Biochemist: A lone phenylalanine stands out among the valines and isoleucines of this site, on the strands of an archaeal biotin/lipoyl-binding protein.

The target sequence is: MEDIIVRIDGKEHHVKVEETPEGKIKVYAGGEVFEIDQQPGKDLPSLNFGKAGGAVEEGTIVAPLPGVVTAVNVKPGDKVGKGQVLVKIIAMKMENEILAPRDGEVKEVRAKKDANVNKGEVVVVLK

The starting design, a 64-residue minibinder, is: SYPSRRPYRRGSATLRALYVLYERDARENPGSKEARRDFRRFRRSFYAFFADPQKYYPKLGFRQ

Computed backbone of the complex, before any changes:
């Protein structure tokens, strides 16, 4: 078991961390125990947010959850097909692909690599 | 030099645990502007670290 002190935004956090023989990590923080699992397929699953997002308003494509942009695959003027990956974001070690909900032409790209995005923030505009 | 992957595993696990605590505090205290602000600020640092651990790991001030 290892004592770790981490400072985030001027706040100091004192946690205890240990690795189990199964390769899981236990974190003791806030008087609670968190078992962090690195099982295959759980750390960075690819998600299809085009299907989960339902109908988007005319041509506006938004981030379905908060994250950091890891890839921007389109530029203004590009023609895209339904299901084409427009932007990738990562949240809590999950890769999330933001797909084109229909065929169209990219009018605007607001997403920038390495930038934070909030849920509902516009990342791409089609048409 | 490139940092070892083992410190990133423990650091990432720590941040994931802290994320749960911050998110729950904001969710269970919806009238608290402080809880929501603290979660928003932590979340930005959290996501920045996971996007580029080499850049942000030294800035988090991990100590053992």
């Amino acid at each position: 078991m290892e004592d770790i002190i981490v400072r985030i935004d001027g706040k100091e956090h004192h946690v205890k961390v240990e690795e189990t023989p199964e390769g899981k990590i236990k974190v003791y923080a806030g008087g609670e125990v968190f078992e962090i699992d690195q099982q295959p397929g759980k750390d960075l699953p690819s998600l299809n947010f085009g299907k989960a997002g339902g109908a988007v308003e005319e041509g506006t494509i938004v981030a379905p959850l908060p994250g950091v942009v890891t890839a921007v695959n389109v530029k203004p003027g590009d023609k895209v097909g339904k299901g084409q990956v427009l932007v990738k974001i990562i949240a809590m070690k999950m890769e999330n692909e933001i797909l084109a909900p229909r065929d169209g032409e990219v009018k605007e790209v607001r997403a920038k690599k390495d930038a934070n995005v909030n849920k509902g923030e516009v990342v791409v505009v089609l048409k | 030099s490139y940092p070892s992957r083992r410190p990133y595993r423990r650091g990432s696990a720590t941040l994931r645990a802290l994320y749960v605590l911050y998110e729950r505090d904001a969710r269970e205290n919806p009238g608290s502007k402080e809880a929501r602000r603290d979660f928003r600020r932590f979340r930005r640092s959290f996501y920045a670290f996971f996007a580029d651990p080499q850049k942000y790991y030294p800035k988090l001030g991990f100590r053992q």

How do they fit together?

Structural biologist: Every structure and every effect on binding here is computed, not measured. The binder's first helix lies across the target's strands, covering that phenylalanine, Phe34. Its second helix meets target Ile8, and its tail pairs with the target strand bearing Ile5 and Arg7.

Biochemist: The first step makes L21D and Y47F. Binder Leu21 rests on target Ala29 and Phe34, and Tyr47 on target Ala91. What happens?

Structural biologist: The pair is predicted to diminish binding sharply, so the starting design stays. No reliable pose emerges, which leaves the new contacts unknown. A carboxylate would probably sit poorly against a phenyl ring, but either edit could be responsible.

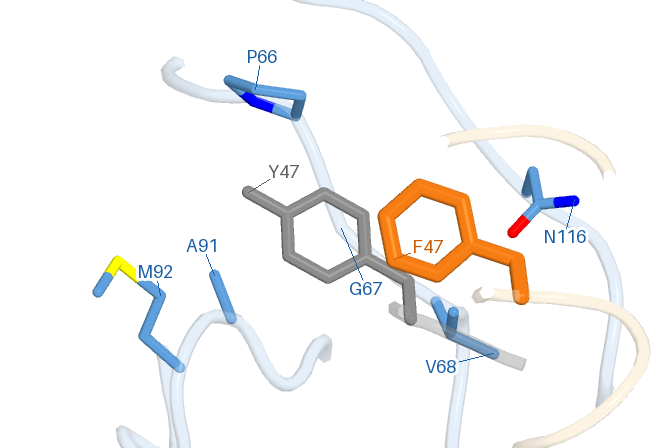
Y47F is overlaid on the earlier pose near target Val68, Ala91 and Met92, with the old side chain gray, the new one orange and target residues blue. The close-ups each come from a single predicted structure, whose polar contacts are dashed; a bond that most other predictions lack is treated as absent in the text.

Biochemist: What about R9F, R24Y and L60M? Binder Arg9 pairs with target Glu19 and touches Gly23 and Ile25, Arg24 pairs with target Glu32, and Leu60 shares a backbone hydrogen bond with target Arg7.

Structural biologist: They are expected to hurt badly and are dropped. The binder's placement is again uncertain, though aromatic rings cannot replace the salt bridges, a plausible cost beside these glutamates.

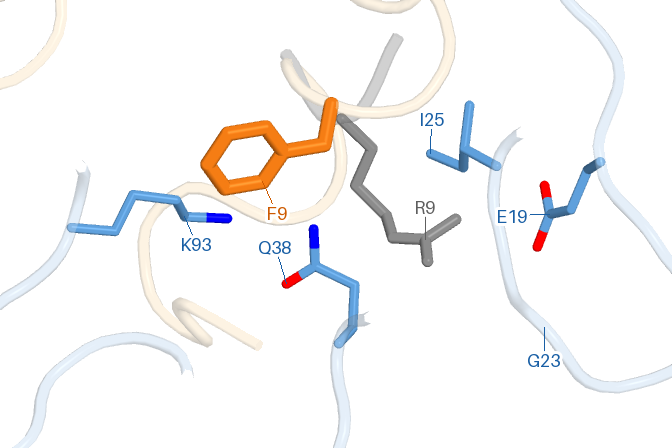
R9F is overlaid on the earlier pose beside target Glu19, Gly23 and Ile25.

Biochemist: Next come T14I and R16M, in the first helix. Thr14 touches target Val15, while Arg16 lies against target Ile36 and forms a salt bridge with Asp43.

Structural biologist: Together they are predicted to boost binding greatly, giving the best design so far. Ile14 nestles among target Ile4, Val6, Val15, Val17 and Val27, and Met16 reaches target Ile36 and Leu47. Covering that greasy surface with nonpolar side chains seems to outweigh the lost salt bridge.

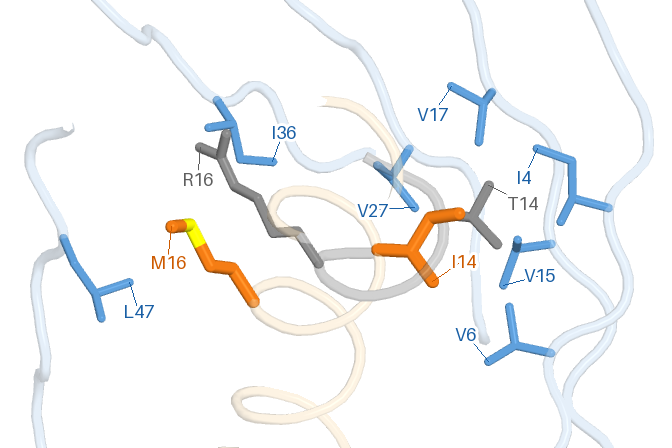
T14I and R16M appear with target Ile4, Val6, Val15, Val17, Val27, Ile36 and Leu47.

Biochemist: On that design, what does K59P do? Lys59, in the binder's third helix, only grazes target Arg7.

Structural biologist: It is expected to hurt, so lysine stays. Pro59 makes no lasting contact with the target. The contacts explain little, though proline may strain the backbone leading into the tail.

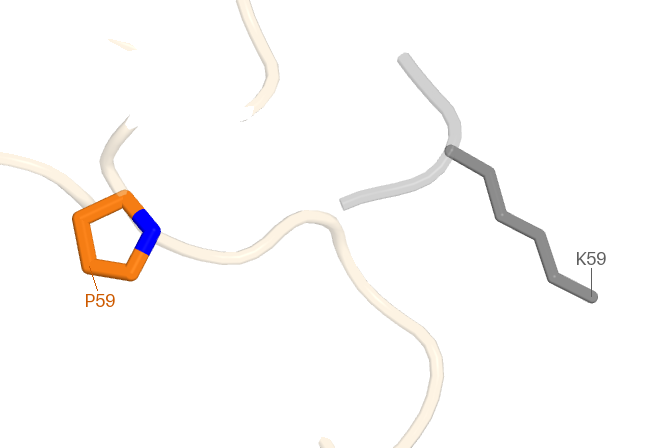
K59P is shown with the old binder laid onto the new pose and no target residue close enough to draw.

Biochemist: And A17G with Y19H? In the first helix, Ala17 sits against target Val27 and Phe34, while Tyr19 has no regular partner.

Structural biologist: This step is predicted to diminish binding and is set aside. Gly17 only brushes target Phe34, and His19 remains unengaged. Glycine removes a packed methyl group and tends to loosen helices, making it the likelier cause, although the edits are not separated.

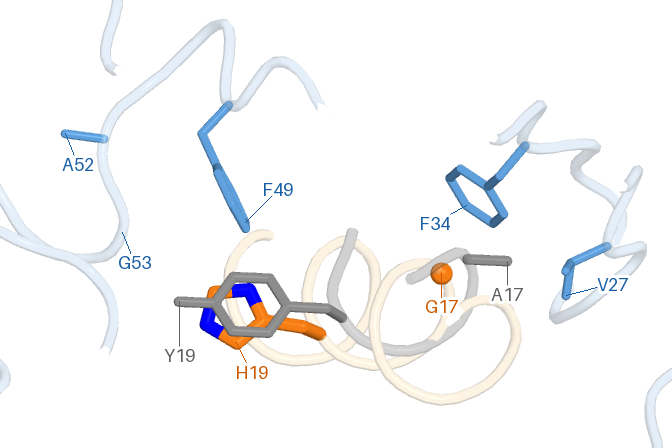
Y19H and A17G are drawn with target Val27, Phe34 and Phe49.

Biochemist: M16R puts the arginine back, replacing the methionine that touches target Ile36 and Leu47. How does that fare?

Structural biologist: The reversal is expected to hurt, and Met16 is kept. Arg16 holds on to target Ile36 but misses Leu47, and its earlier salt bridge does not return. This single edit shows that methionine contributes in its own right, presumably because an uncharged chain suits those neighbors.

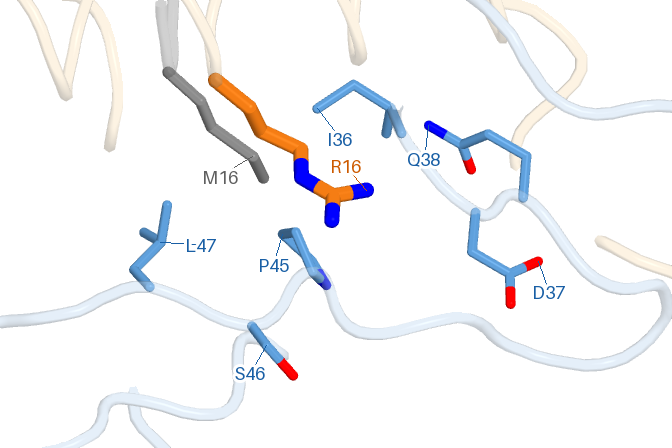
M16R is seen beside target Ile36, Gln38 and Leu47.

Biochemist: Now R10I, Y47N and L60I. Binder Arg10 pairs with target Glu2 and touches Val17, Tyr47 by now has no stable contact, and Leu60 has its backbone bond to target Arg7.

Structural biologist: The combination is expected to help, and all three carry forward. Ile10 lies on target Val17, Asn47 skims target Met92, and Ile60 leans on target Ile8. The binder shifts, so that its Arg6 forms salt bridges with target Glu2 and Glu19 and its Ser45 meets target Ile8. The gain may come from added packing while Arg6 takes over the charge pairing, but no single edit can claim it.

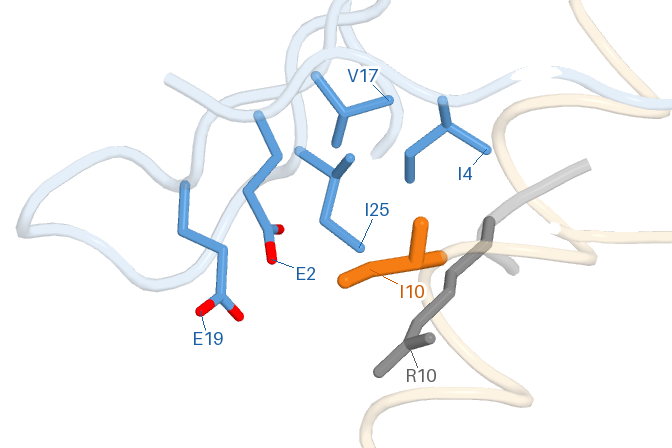
R10I is shown among target Glu2, Ile4, Val17 and Glu19.

Biochemist: What of I14L and F42L? Ile14 occupies the target's valine and isoleucine cluster, and Phe42, in the second helix, covers target Ile8.

Structural biologist: They are predicted to diminish binding steeply, and neither is kept. Leu14 retains the valines but loses target Ile4, while Leu42 still touches target Ile8. Binder Ser45 also parts from target Ile8 and Asp9. Both edits preserve hydrophobicity, so shape probably matters at one or both positions.

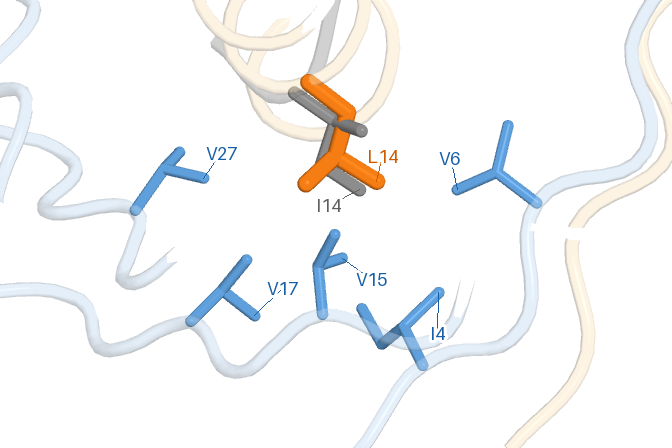
I14L is pictured with target Ile4, Val6, Val15, Val17 and Val27.

Biochemist: K33P changes a lysine in the second helix that has no steady hold on the target. Any effect?

Structural biologist: Predicted binding is essentially unchanged, and the edit is not adopted. Pro33 also stays clear of the target. It lies near the beginning of its helix, where proline is often tolerated.

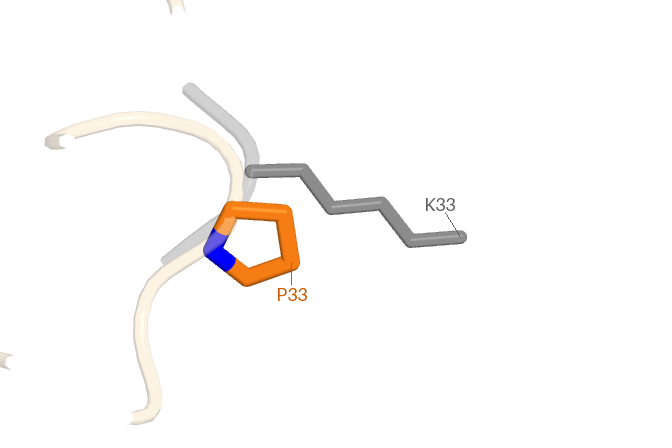
K33P is shown with no target residue near enough to draw.

Biochemist: Then L21N and F62Y. Leu21 lies over target Ala29 and Phe34, and Phe62, in the binder's strand, touches target Val6.

Structural biologist: These are expected to hurt a great deal and are discarded. Asn21 hydrogen-bonds to the backbone of target Ala29 and still meets Phe34, while Tyr62 touches target Ile4 and Val6. However, the pose moves, and binder Ser45 and Phe46 lose contacts. As with aspartate earlier, a polar residue may be a poor substitute for Leu21, though neither is tried alone.

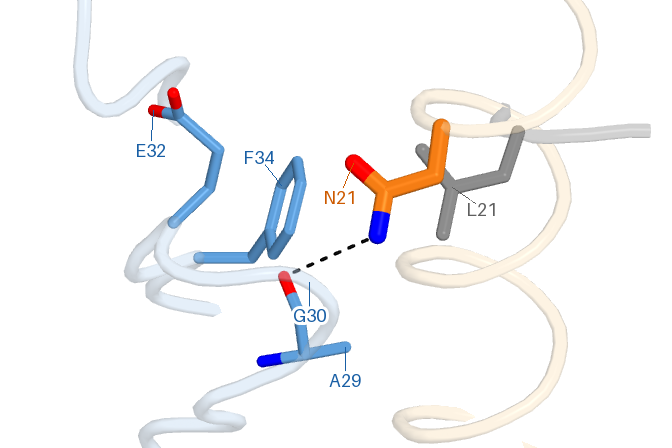
L21N appears beside target Ala29, Gly30, Glu32 and Phe34.

Biochemist: How about E23A? Glu23, in the first helix, makes only glancing contact with target Leu65 and Pro66.

Structural biologist: It is predicted to boost binding and joins the best design so far. Ala23 has no persistent target contact, so new packing does not explain it. Alanine may steady the helix, or spare a charge from approaching nonpolar residues.

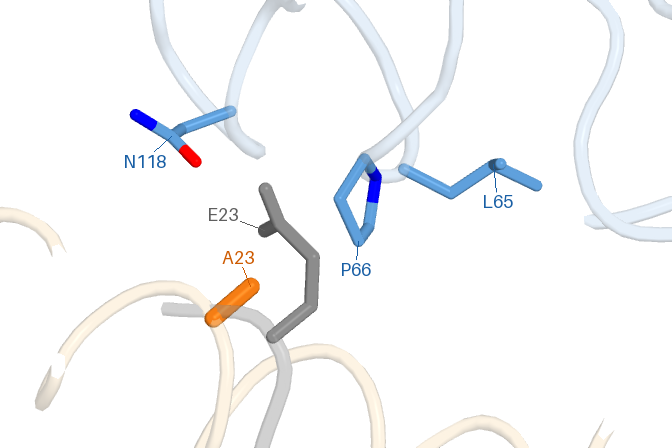
E23A is drawn near target Leu65, Pro66 and Asn118.

Biochemist: The next step combines V20A, R41K and F50Y. Binder Val20 rests on target Phe34, Arg41 grazes target Asp9, and Phe50 lightly touches target Pro45 and Met92.

Structural biologist: That set is expected to hurt severely, so it is left behind. Ala20 and Lys41 keep the same partners, Tyr50 settles against target Ile90, Ala91 and Met92, and the binder changes position. Thinner cover over Phe34 or the shift itself might be the cost, but the contacts don't settle it.

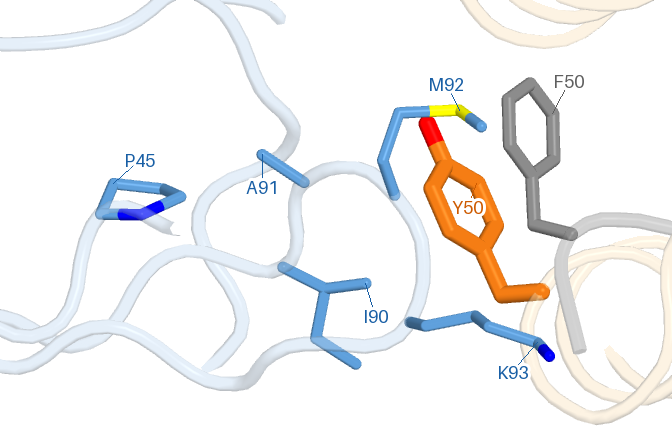
F50Y is shown with target Pro45, Ile90, Ala91 and Met92.

Biochemist: And I60T alone? Ile60 sits in the loop before the binder's strand, against target Ile8.

Structural biologist: This one edit is predicted to diminish binding greatly, and isoleucine stays. Thr60 loses hold of the target and the pose shifts. Binder Ile14 leaves target Val27, Ser45 leaves target Ile8, and Gly61 loses its backbone bond to target Arg7. Ile60 appears to be a hydrophobic anchor that the smaller, polar threonine cannot replace.

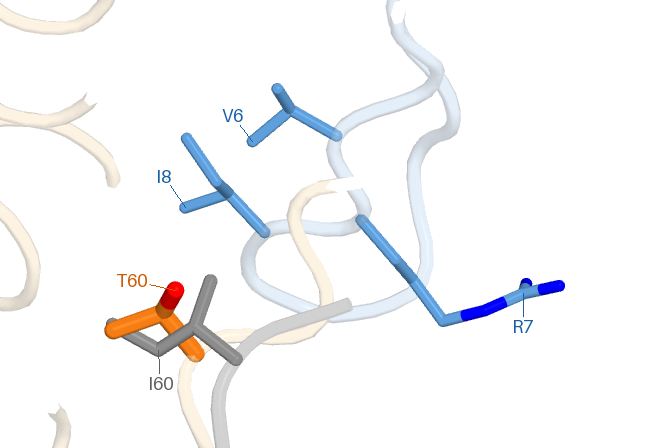
I60T is seen next to target Val6, Arg7 and Ile8.

Biochemist: What follows from S12V and M16Q? In the first helix, Ser12 hydrogen-bonds to target Gln38, and Met16 now touches target Ile36 and Met94.

Structural biologist: The two are expected to hurt and are not retained. Val12 touches target Gln38 without the hydrogen bond, and Gln16 keeps only target Ile36. Either loss could matter, even though binder Arg9 gains a backbone hydrogen bond to that glutamine.

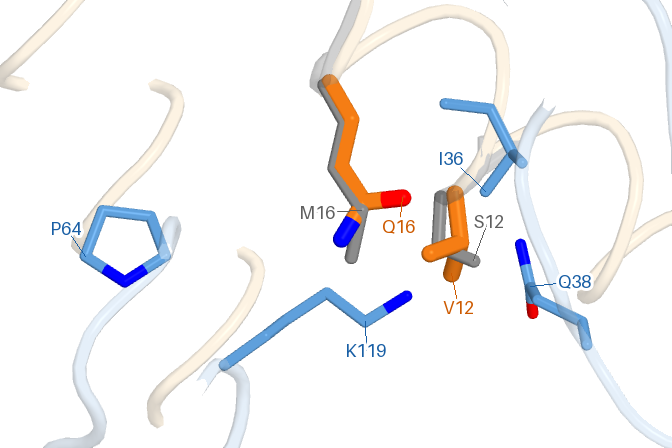
M16Q and S12V are shown near target Ile36 and Gln38, with the old binder laid onto the new pose.

Biochemist: S12N changes the same serine, the partner of target Gln38, by itself. What then?

Structural biologist: It too is predicted to diminish binding, so Ser12 remains. Asn12 both hydrogen-bonds to target Gln38 and presses against it, so the contacts give no clear reason. The position may simply suit a smaller side chain.

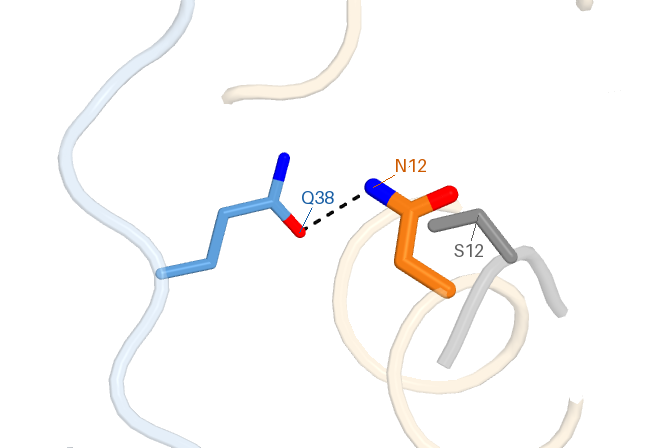
S12N is drawn with target Gln38.

Biochemist: What about P3L, I14T and M16R? Pro3, in the binder's opening loop, has no settled contact, Ile14 fills the target's hydrophobic cluster, and Met16 spans target Ile36 and Met94.

Structural biologist: They are expected to hurt heavily and are rejected. Leu3 finds no partner, Thr14 keeps just target Val6 and Val15, and Arg16 just target Ile36. The binder moves, losing hydrogen bonds to target Gly23 and Glu2. This mirrors the earlier gain at positions 14 and 16, pointing to lost nonpolar packing.

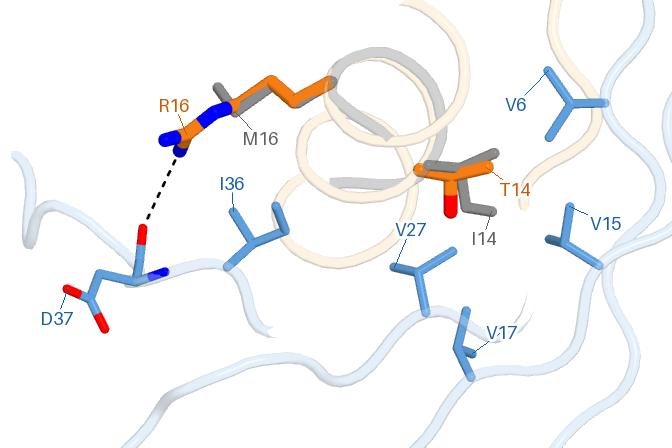
I14T and M16R appear with target Val6, Val15, Val27 and Ile36, with the old binder laid onto the new pose.

Biochemist: Which design comes out best overall?

Structural biologist: The one carrying R10I, T14I, R16M, E23A, Y47N and L60I. It is predicted to bind far better than the start, and its interface is modelled with confidence.

Its sequence is: SYPSRRPYRIGSAILMALYVLYARDARENPGSKEARRDFRRFRRSFNAFFADPQKYYPKIGFRQ

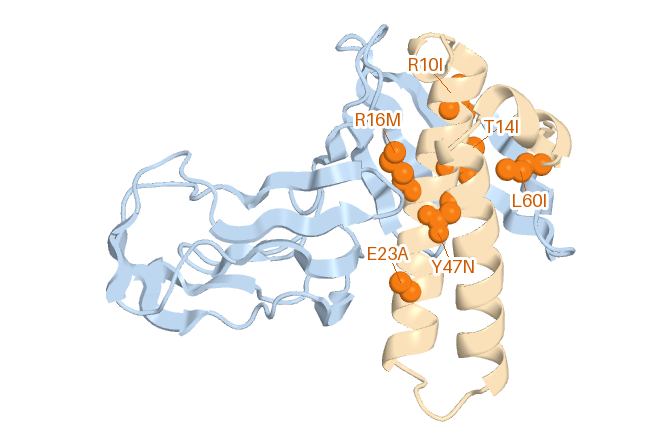
The final complex shows the target in pale blue and the binder in pale orange, with side chains that differ from the start as orange spheres.

Biochemist: So what does this target want from a binder?

Structural biologist: The predictions favor a closely fitted nonpolar helix face. That means binder Ile14 in the cluster of valines and isoleucines, Met16 on target Ile36, and Ala17, Val20 and Leu21 around target Phe34. Alongside, binder Ile60 and Phe42 cover target Ile8, while Gly61 and Arg63 pair with the target's backbone.

At the rim, the favored design sets Arg6, Arg9 and Arg24 against target glutamates and a small, polar Ser12 against target Gln38. Alanine is preferred to glutamate at binder position 23.

Single edits argue against threonine at binder position 60, arginine at 16, asparagine at 12 and proline at 59. Combined edits suggest, less firmly, avoiding polar residues at 21, glycine at 17, leucine or threonine at 14, and aromatic replacements for Arg9 and Arg24.